A nanobody against a TfoX N-terminal domain protein

The starting design was a 116-residue nanobody that sat on a mostly helical face of its target, a TfoX N-terminal domain-containing protein from Candidatus Staskawiczbacteria. All structures and outcomes described here are model predictions, and none has been tested by experiment.

Target sequence, possibly one domain of the protein: MVKDNSFYKYIIYDVLHNIQGITSKSMFGGWGIYKNGKIFAIIIENELYFKESSGNKKYFEHISSHKFSYDRKGKTIEMAYWLVPEELLENRQEIRELLEISIK

Starting nanobody: EVQLVESGGGLVQAGGSLGLSCSASGLIFSSHSMGWYRQAPGKQREFVARISRDGTTNYADTVKGRFTISRDNAKNTVYLQMNSLKPEDTAVYYCSSVDRLFNVYWGQGTLVTVSS

Here is the predicted structure of the unmutated complex.
């Protein structure tokens, strides 16, 4: 069965095209995305999440985003990674500016 | 100081139309992403529409096909045209702006009431 990585390819080769220092690793359930060796984002279930930073938390809260969470051993585990809304992905300049705030 | 002032709210019958505008001052308007949010009584503020600096638009699923956001950079104004209004659209509508450092600014809101 051929797995469809279309969203991953869209993020890496389109949205983040030509940004220097971007690498990625397959991870449990998805992908980790790194800038200069530091993780700043994850892709899970065709959604992009940015790691929380002091610069980006206010923005994600104001747009009513949510953090990625999953259940383990009867508990909900919340990770400090905010959903990047699909509508932001369509604006390359803004998403790249958000990336810069997110990696500081 | 950034100021956002909404206008155009009011009472309208279901199925009707209403146009909102938001005048901005104290900012370089063309460098801001603009948007509309709304808050119904007892509910959290929710996204309605946004328009990016380059004119790209995005809408909440609940308003797609009925609402249109636009901007006029010469007039420092963002608009929300609301058609086919439903009672569920009743809310206070807030204008927002986001600068290049992702600071978020809000207007004081304008009430839209849609009667059945």
């Amino acid at each position: 069965m051929v797995k469809d990585n279309s969203f991953y390819k869209y993020i890496i080769y389109d949205v983040l095209h030509n940004i220097q220092g971007i690498t990625s690793k397959s991870m449990f359930g998805g992908w980790g995305i790194y800038k200069n060796g530091k993780i700043f984002a994850i892709i899970i279930e065709n959604e992009l999440y940015f790691k929380e930073s002091s610069g980006n938390k206010k923005y994600f809260e104001h747009i009513s985003s949510h953090k990625f969470s999953y259940d383990r051993k009867g508990k909900t585990i919340e990770m400090a990674y905010w959903l990047v809304p699909e509508e932001l992905l369509e604006n390359r300049q803004e998403i790249r500016e958000l990336l810069e705030i997110s990696i500081k | 100081e950034v100021q956002l002032v909404e206008s155009g709210g009011g009472l309208v019958q279901a199925g009707g139309s209403l146009g909102l505008s938001c005048s901005a001052s104290g900012l370089i308007f063309s460098s801001h992403s603009m948007g509309w949010y709304r808050q119904a009584p007892g509910k959290q503020r929710e996204f309605v529409a946004r328009i990016s600096r380059d004119g790209t638009t995005n809408y909440a699923d609940t308003v797609k096909g009925r609402f249109t956001i636009s901007r006029d950079n010469a007039k420092n104004t963002v608009y929300l045209q609301m058609n086919s209004l439903k009672p569920e659209d009743t809310a206070v509508y807030y204008c927002s702006s986001v600068d290049r450092l992702f600071n978020v600014y809000w207007g004081q809101g304008t009430l839209v009431t849609v009667s059945s």

Residues are numbered sequentially along each chain, not by an antibody scheme. The binder's CDR2 loop faced an acidic patch, where R50 formed a salt bridge with target E94 and R53 another with target E97. Binder S52 and N58 made hydrogen bonds to target N91 and E90 respectively, while R50, N58 and framework F47 lay against target E87.

CDR3 covered a more hydrophobic patch. Binder F102 rested on target Y59, E97, L98 and I101, V98 on target Y59, and V104 on target Y59 and H62. Framework W106 also met that histidine. Each variant was made by swapping binder residues in the reference, meaning the best design so far, and was compared with it.

The first variant carried R50G and N58G, and its predicted binding was greatly diminished. Glycine has no side chain to replace the salt bridge to target E94, the hydrogen bond to E90 or the packing against E87. The variant could not be placed reliably on the target, plausibly because of these combined losses.

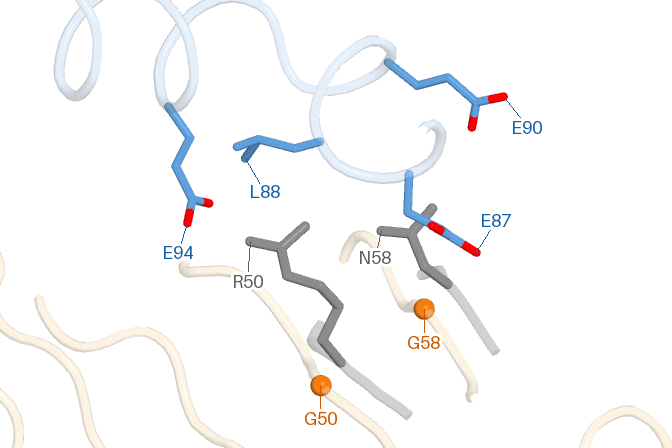
R50G and N58G beside target E87, L88, E90 and E94, with old side chains in gray, new ones in orange and target residues in blue. Only one of the repeated predictions is pictured each time, with dashes for its possible hydrogen bonds; the text counts only contacts that most of the models share.

Computationally, the binder carrying R100T, L101F and F102P bound far less favorably than the reference. R100 and L101 had only grazed the target, whereas F102 had been well seated against it. No dependable complex emerged. Losing that aromatic ring is a likely cause, though proline or the other swaps may also have reshaped CDR3.

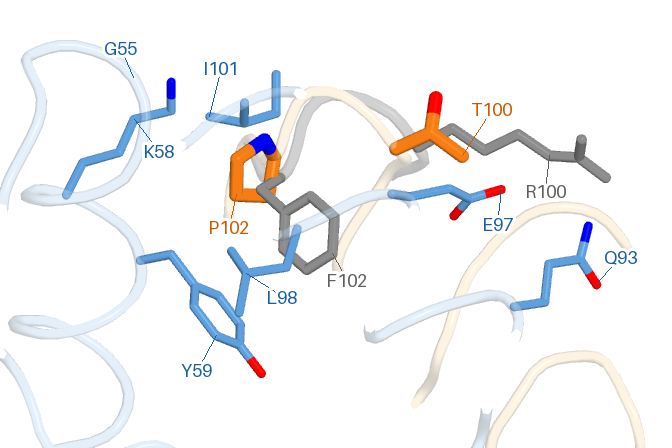
F102P and R100T laid onto the reference pose, near target Y59, Q93, E97, L98 and I101.

Much weaker binding was computed for S33D, V98L and V104L, and the binder's position became uncertain. S33 had lain at the edge of target E94, so aspartate may have brought like charges together. Both valines had packed against target Y59, where longer leucines may not have fitted.

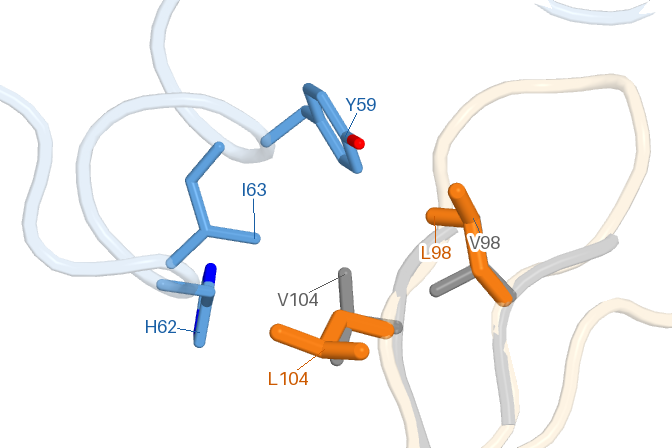
V104L and V98L laid onto the reference pose, near target Y59, H62 and I63.

With I28T, H32N and T56N, predicted engagement with the target remained about steady. Binder positions 28 and 32 made no lasting contact before or after, and position 56 only brushed target N91 with either side chain. Such peripheral swaps apparently mattered little, and they were not kept.

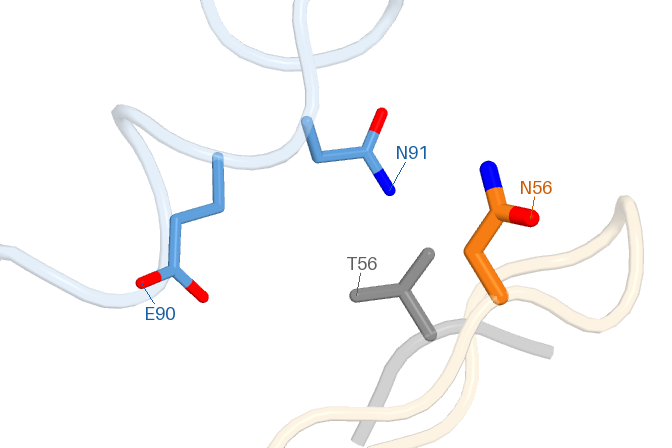
T56N beside target E90 and N91.

Under S33D, S52D and N58F, the modelled affinity moved sharply downward, and no clear binding arrangement was found. Phenylalanine could not reproduce the hydrogen bond from N58 to target E90. The serines had sat by target E94 and N91, so the aspartates probably added negative charge beside an already acidic surface.

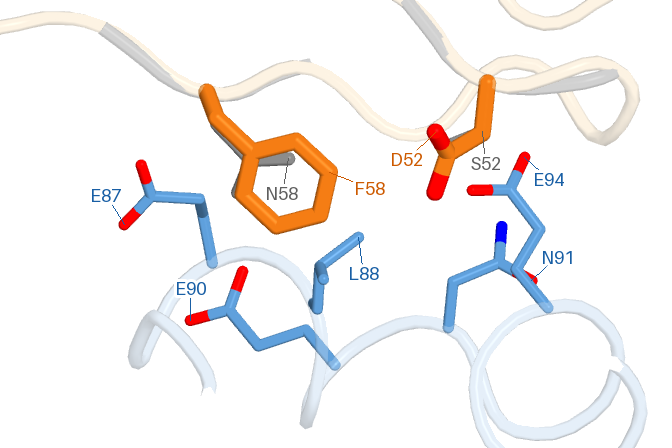
N58F and S52D laid onto the reference pose, near target E87, E90, N91 and E94.

The next variant combined S52E and R53L, and its predicted binding was much reduced. Leucine removed the positive charge that had paired with target E97, while glutamate put a longer, acidic side chain where serine had bonded to target N91. Poorer charge matching is a reasonable inference, although there was no trustworthy structure to check it against.

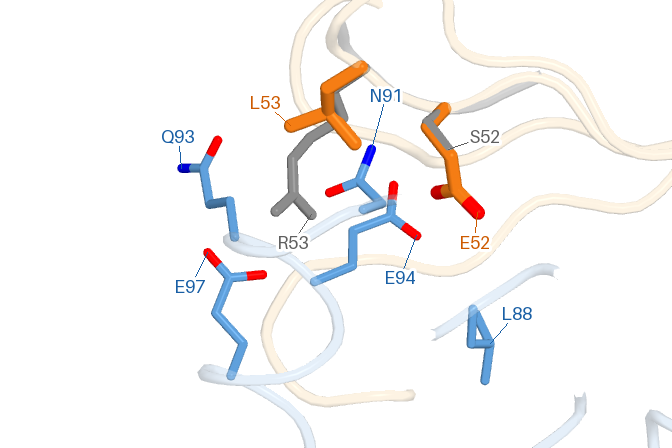
R53L and S52E laid onto the reference pose, near target N91, E94 and E97.

In the computation, the binder carrying T56S and V104P bound more favorably than the reference. Position 56 still only skimmed target N91. At position 104, valine had packed against target Y59 and H62, whereas proline lay against K58 and H62. New hydrogen bonds appeared nearby, from binder S96 and W106 to target H62 and from binder N103 to target K58. Proline restricts the backbone and may have held CDR3 in a shape that let these residues reach their partners. Both swaps were carried forward in the new reference.

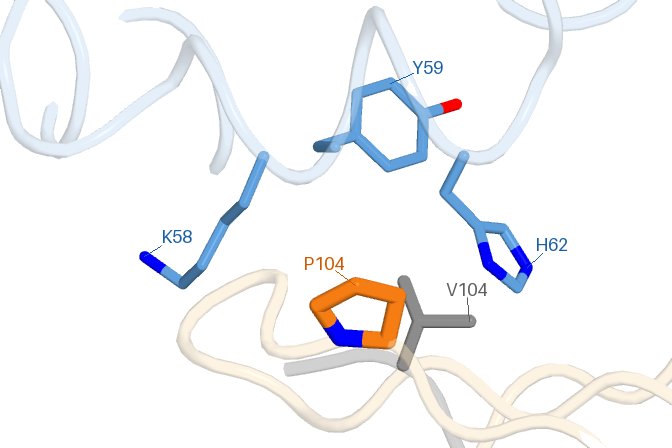
V104P beside target K58, Y59 and H62.

For S96G and S97G, the computed binding was far weaker. S96 lost its hydrogen bond to target H62, S97 had had no stable contact to lose, and both glycines made only glancing contact with the histidine. Besides removing a useful hydroxyl, adjacent glycines may have loosened the base of CDR3.

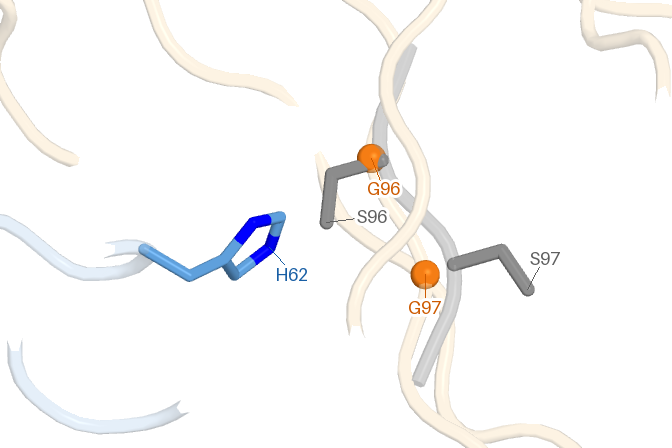
S96G and S97G beside target H62.

In the variant with R100F and N103L, engagement was predicted to fade markedly. Position 100 stayed at the fringe of target E97. N103 had both packed against and hydrogen-bonded to target K58, but leucine, which lacks a side-chain acceptor for lysine, kept no regular contact. That loss may explain the decline, which renewed packing of binder R50 against target E87 did not offset.

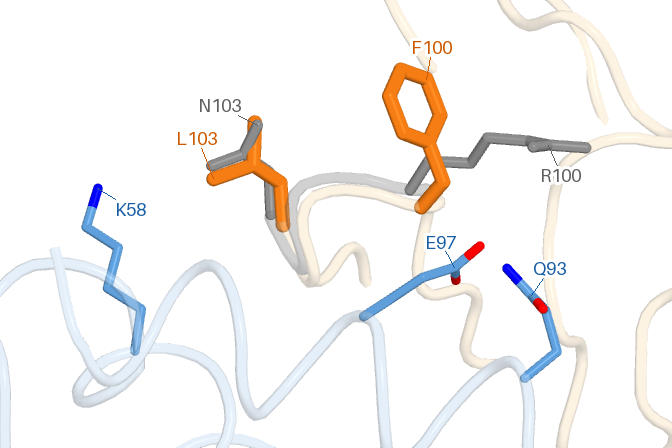
N103L and R100F beside target K58, Q93 and E97.

Under S52T and R53S, the expected affinity fell steeply. In the reference, S52 hydrogen-bonded to target N91 and E94, whereas threonine simply rested against E94. Serine at position 53 gave up the salt bridge to target E97. Binder S33 gained a hydrogen bond to target E94 and R50 gained packing there, but these apparently could not make up for the losses.

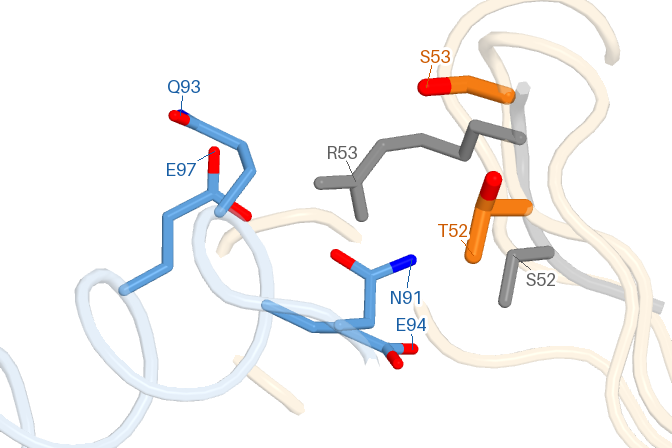
S52T and R53S beside target N91, Q93, E94 and E97.

Another variant carried S33G, R50E and P104M, and its modelled binding was severely diminished, with no reliable placement. R50E turned the salt-bridge partner of target E94 into a like charge, and S33G removed a small side chain near the same glutamate. Methionine replaced the proline that had lain against target K58 and H62. Repulsion and a looser loop could both have contributed.

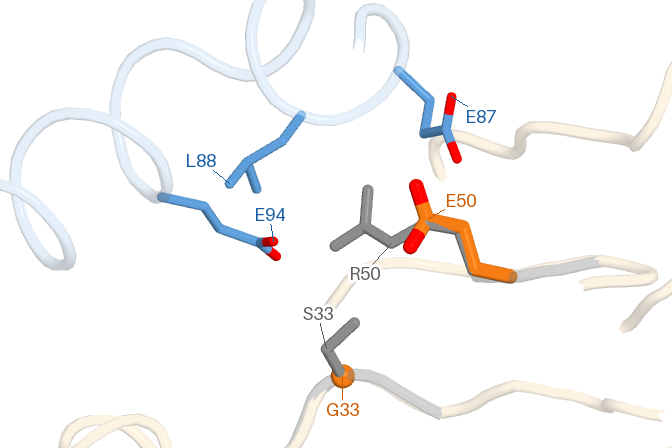
R50E and S33G laid onto the reference pose, near target E87, L88 and E94.

Computationally, the binder with N58H and F102I compared very unfavorably with the reference. Its new contacts could not be established. Histidine may not have matched asparagine's geometry at target E87 and E90, and branched isoleucine may have covered target Y59, E97 and L98 less well than a flat ring.

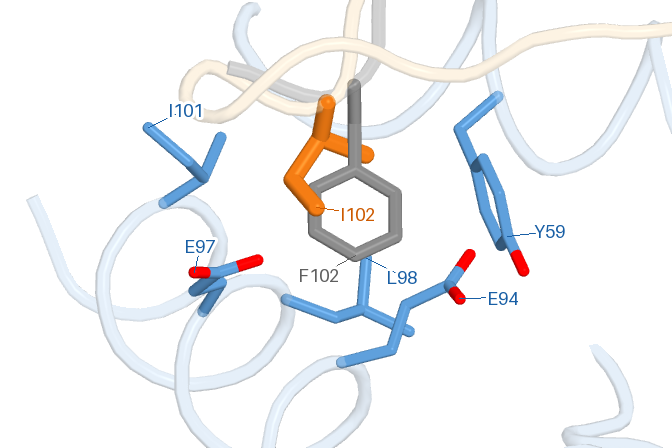
F102I with target Y59, E94, E97, L98 and I101.

The calculation for S33G, S56G and N103K gave much weaker binding and left the binder's orientation unresolved. The serines had made only marginal contacts, with target E94 and N91 respectively. N103 had been bonded to target K58, so lysine there probably exchanged a hydrogen bond for repulsion, though the glycines may also have added unwanted flexibility.

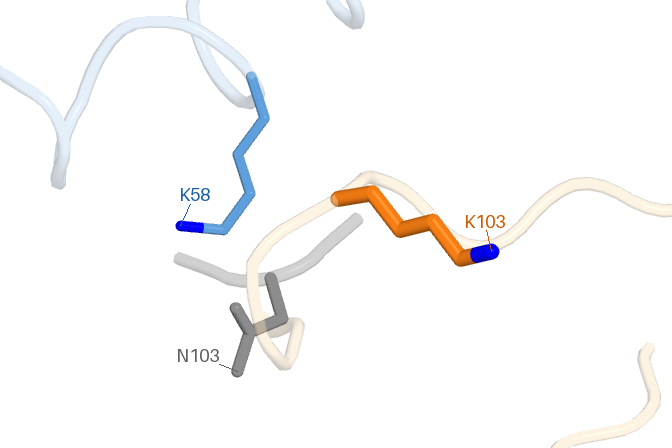
N103K laid onto the reference pose, near target K58.

With N58H, S96T and F102I, predicted engagement dropped far below that of the reference, and no convincing complex was obtained. Threonine kept a hydroxyl where S96 had bonded to target H62, but added a methyl group. Because the other two swaps had already fared badly together, this variant said little about S96T itself.

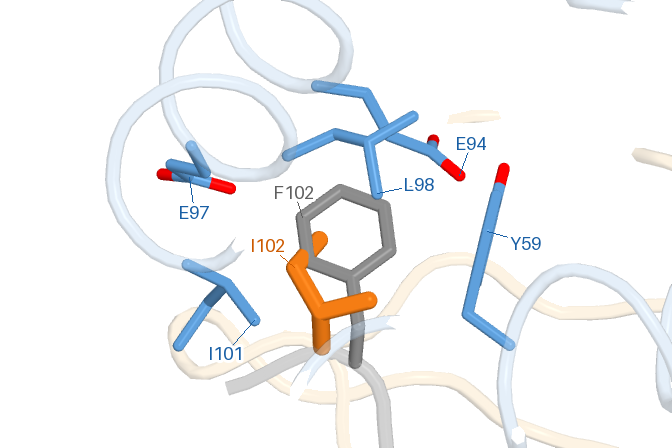
F102I among target Y59, E94, E97, L98 and I101.

Under S31L, H32Q and P104V, the computed affinity moved downward. Neither CDR1 position held a persistent contact before or after. The restored valine packed against target Y59 and H62 again, and the hydrogen bonds from binder S96 and W106 to H62 disappeared, as did the packing of binder Y37 against target I63. A new salt bridge from binder R100 to target E97 did not compensate. This reversal supported the idea that proline organized the surrounding contacts, although the accompanying swaps prevented a clean test.

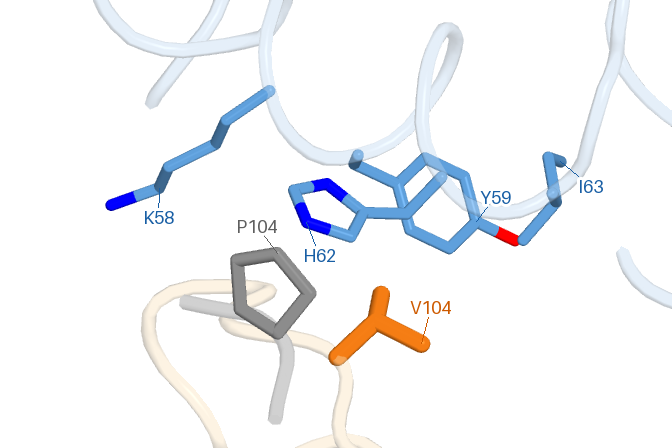
P104V beside target K58, Y59, H62 and I63.

A further variant combined S33T, S52A and Y105R, and its predicted binding was enhanced. T33 formed a hydrogen bond to target E94, which serine had scarcely reached. A52 gave up the hydrogen bonds to target N91 and E94, so those were evidently dispensable in this setting. Position 105 remained in faint contact with target H62, though arginine's charge may have suited the acidic site at longer range. No single swap could be credited, and all three were kept.

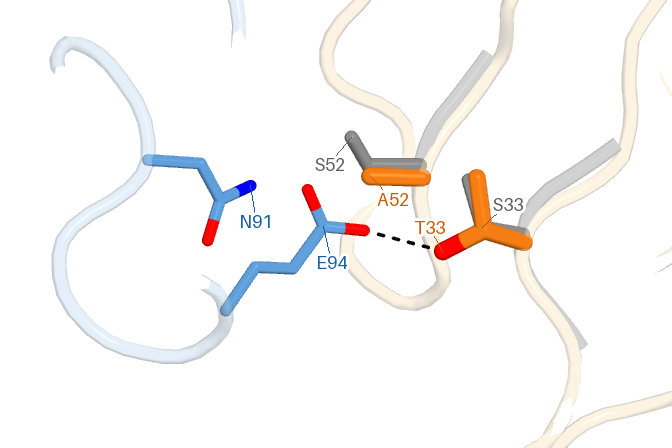
S52A and S33T beside target N91 and E94.

This last variant was the best design overall. It carried S33T, S52A, T56S, V104P and Y105R and was predicted to bind far better than the starting nanobody, with moderate confidence in the modelled interface. In that model, binder S56 supplied a hydrogen bond to target N91, and R100 joined R53 in forming salt bridges with target E97.

Final nanobody: EVQLVESGGGLVQAGGSLGLSCSASGLIFSSHTMGWYRQAPGKQREFVARIARDGSTNYADTVKGRFTISRDNAKNTVYLQMNSLKPEDTAVYYCSSVDRLFNPRWGQGTLVTVSS

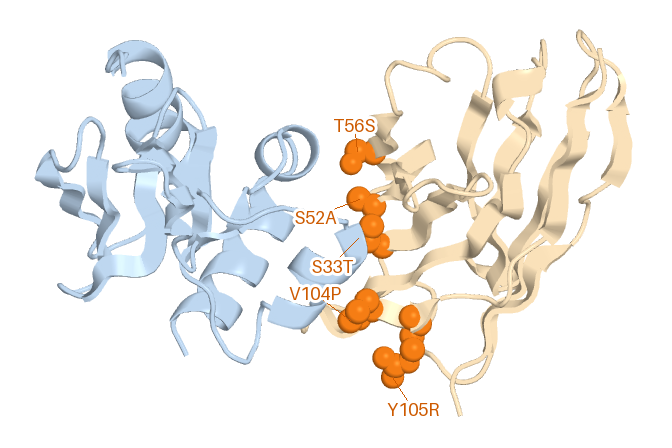
The whole final complex, with the target in pale blue, the binder in pale orange and side chains that differ from the start as orange spheres.

For this target, the predictions favored a binder that met the acidic patch with positive charges and hydrogen-bond donors. That meant R50 and T33 for target E94, R53 and R100 for target E97, and N58 for target E87 and E90. Small, uncharged side chains at binder positions 52 and 56 suited the area around target N91.

On the neighboring patch, they favored aromatic F102 and compact V98 against target Y59, with framework Y37 against target I63. Proline was preferred at binder position 104, together with hydrogen bonds from N103 to target K58 and from S96 and W106 to target H62.

The predictions disfavored variants that put acidic residues at binder positions 33, 50 or 52, removed a CDR2 arginine, replaced N58, F102 or N103, or introduced glycines at the interface. Because those swaps always came in groups, each warning is firmer for the combinations tried than for any single residue.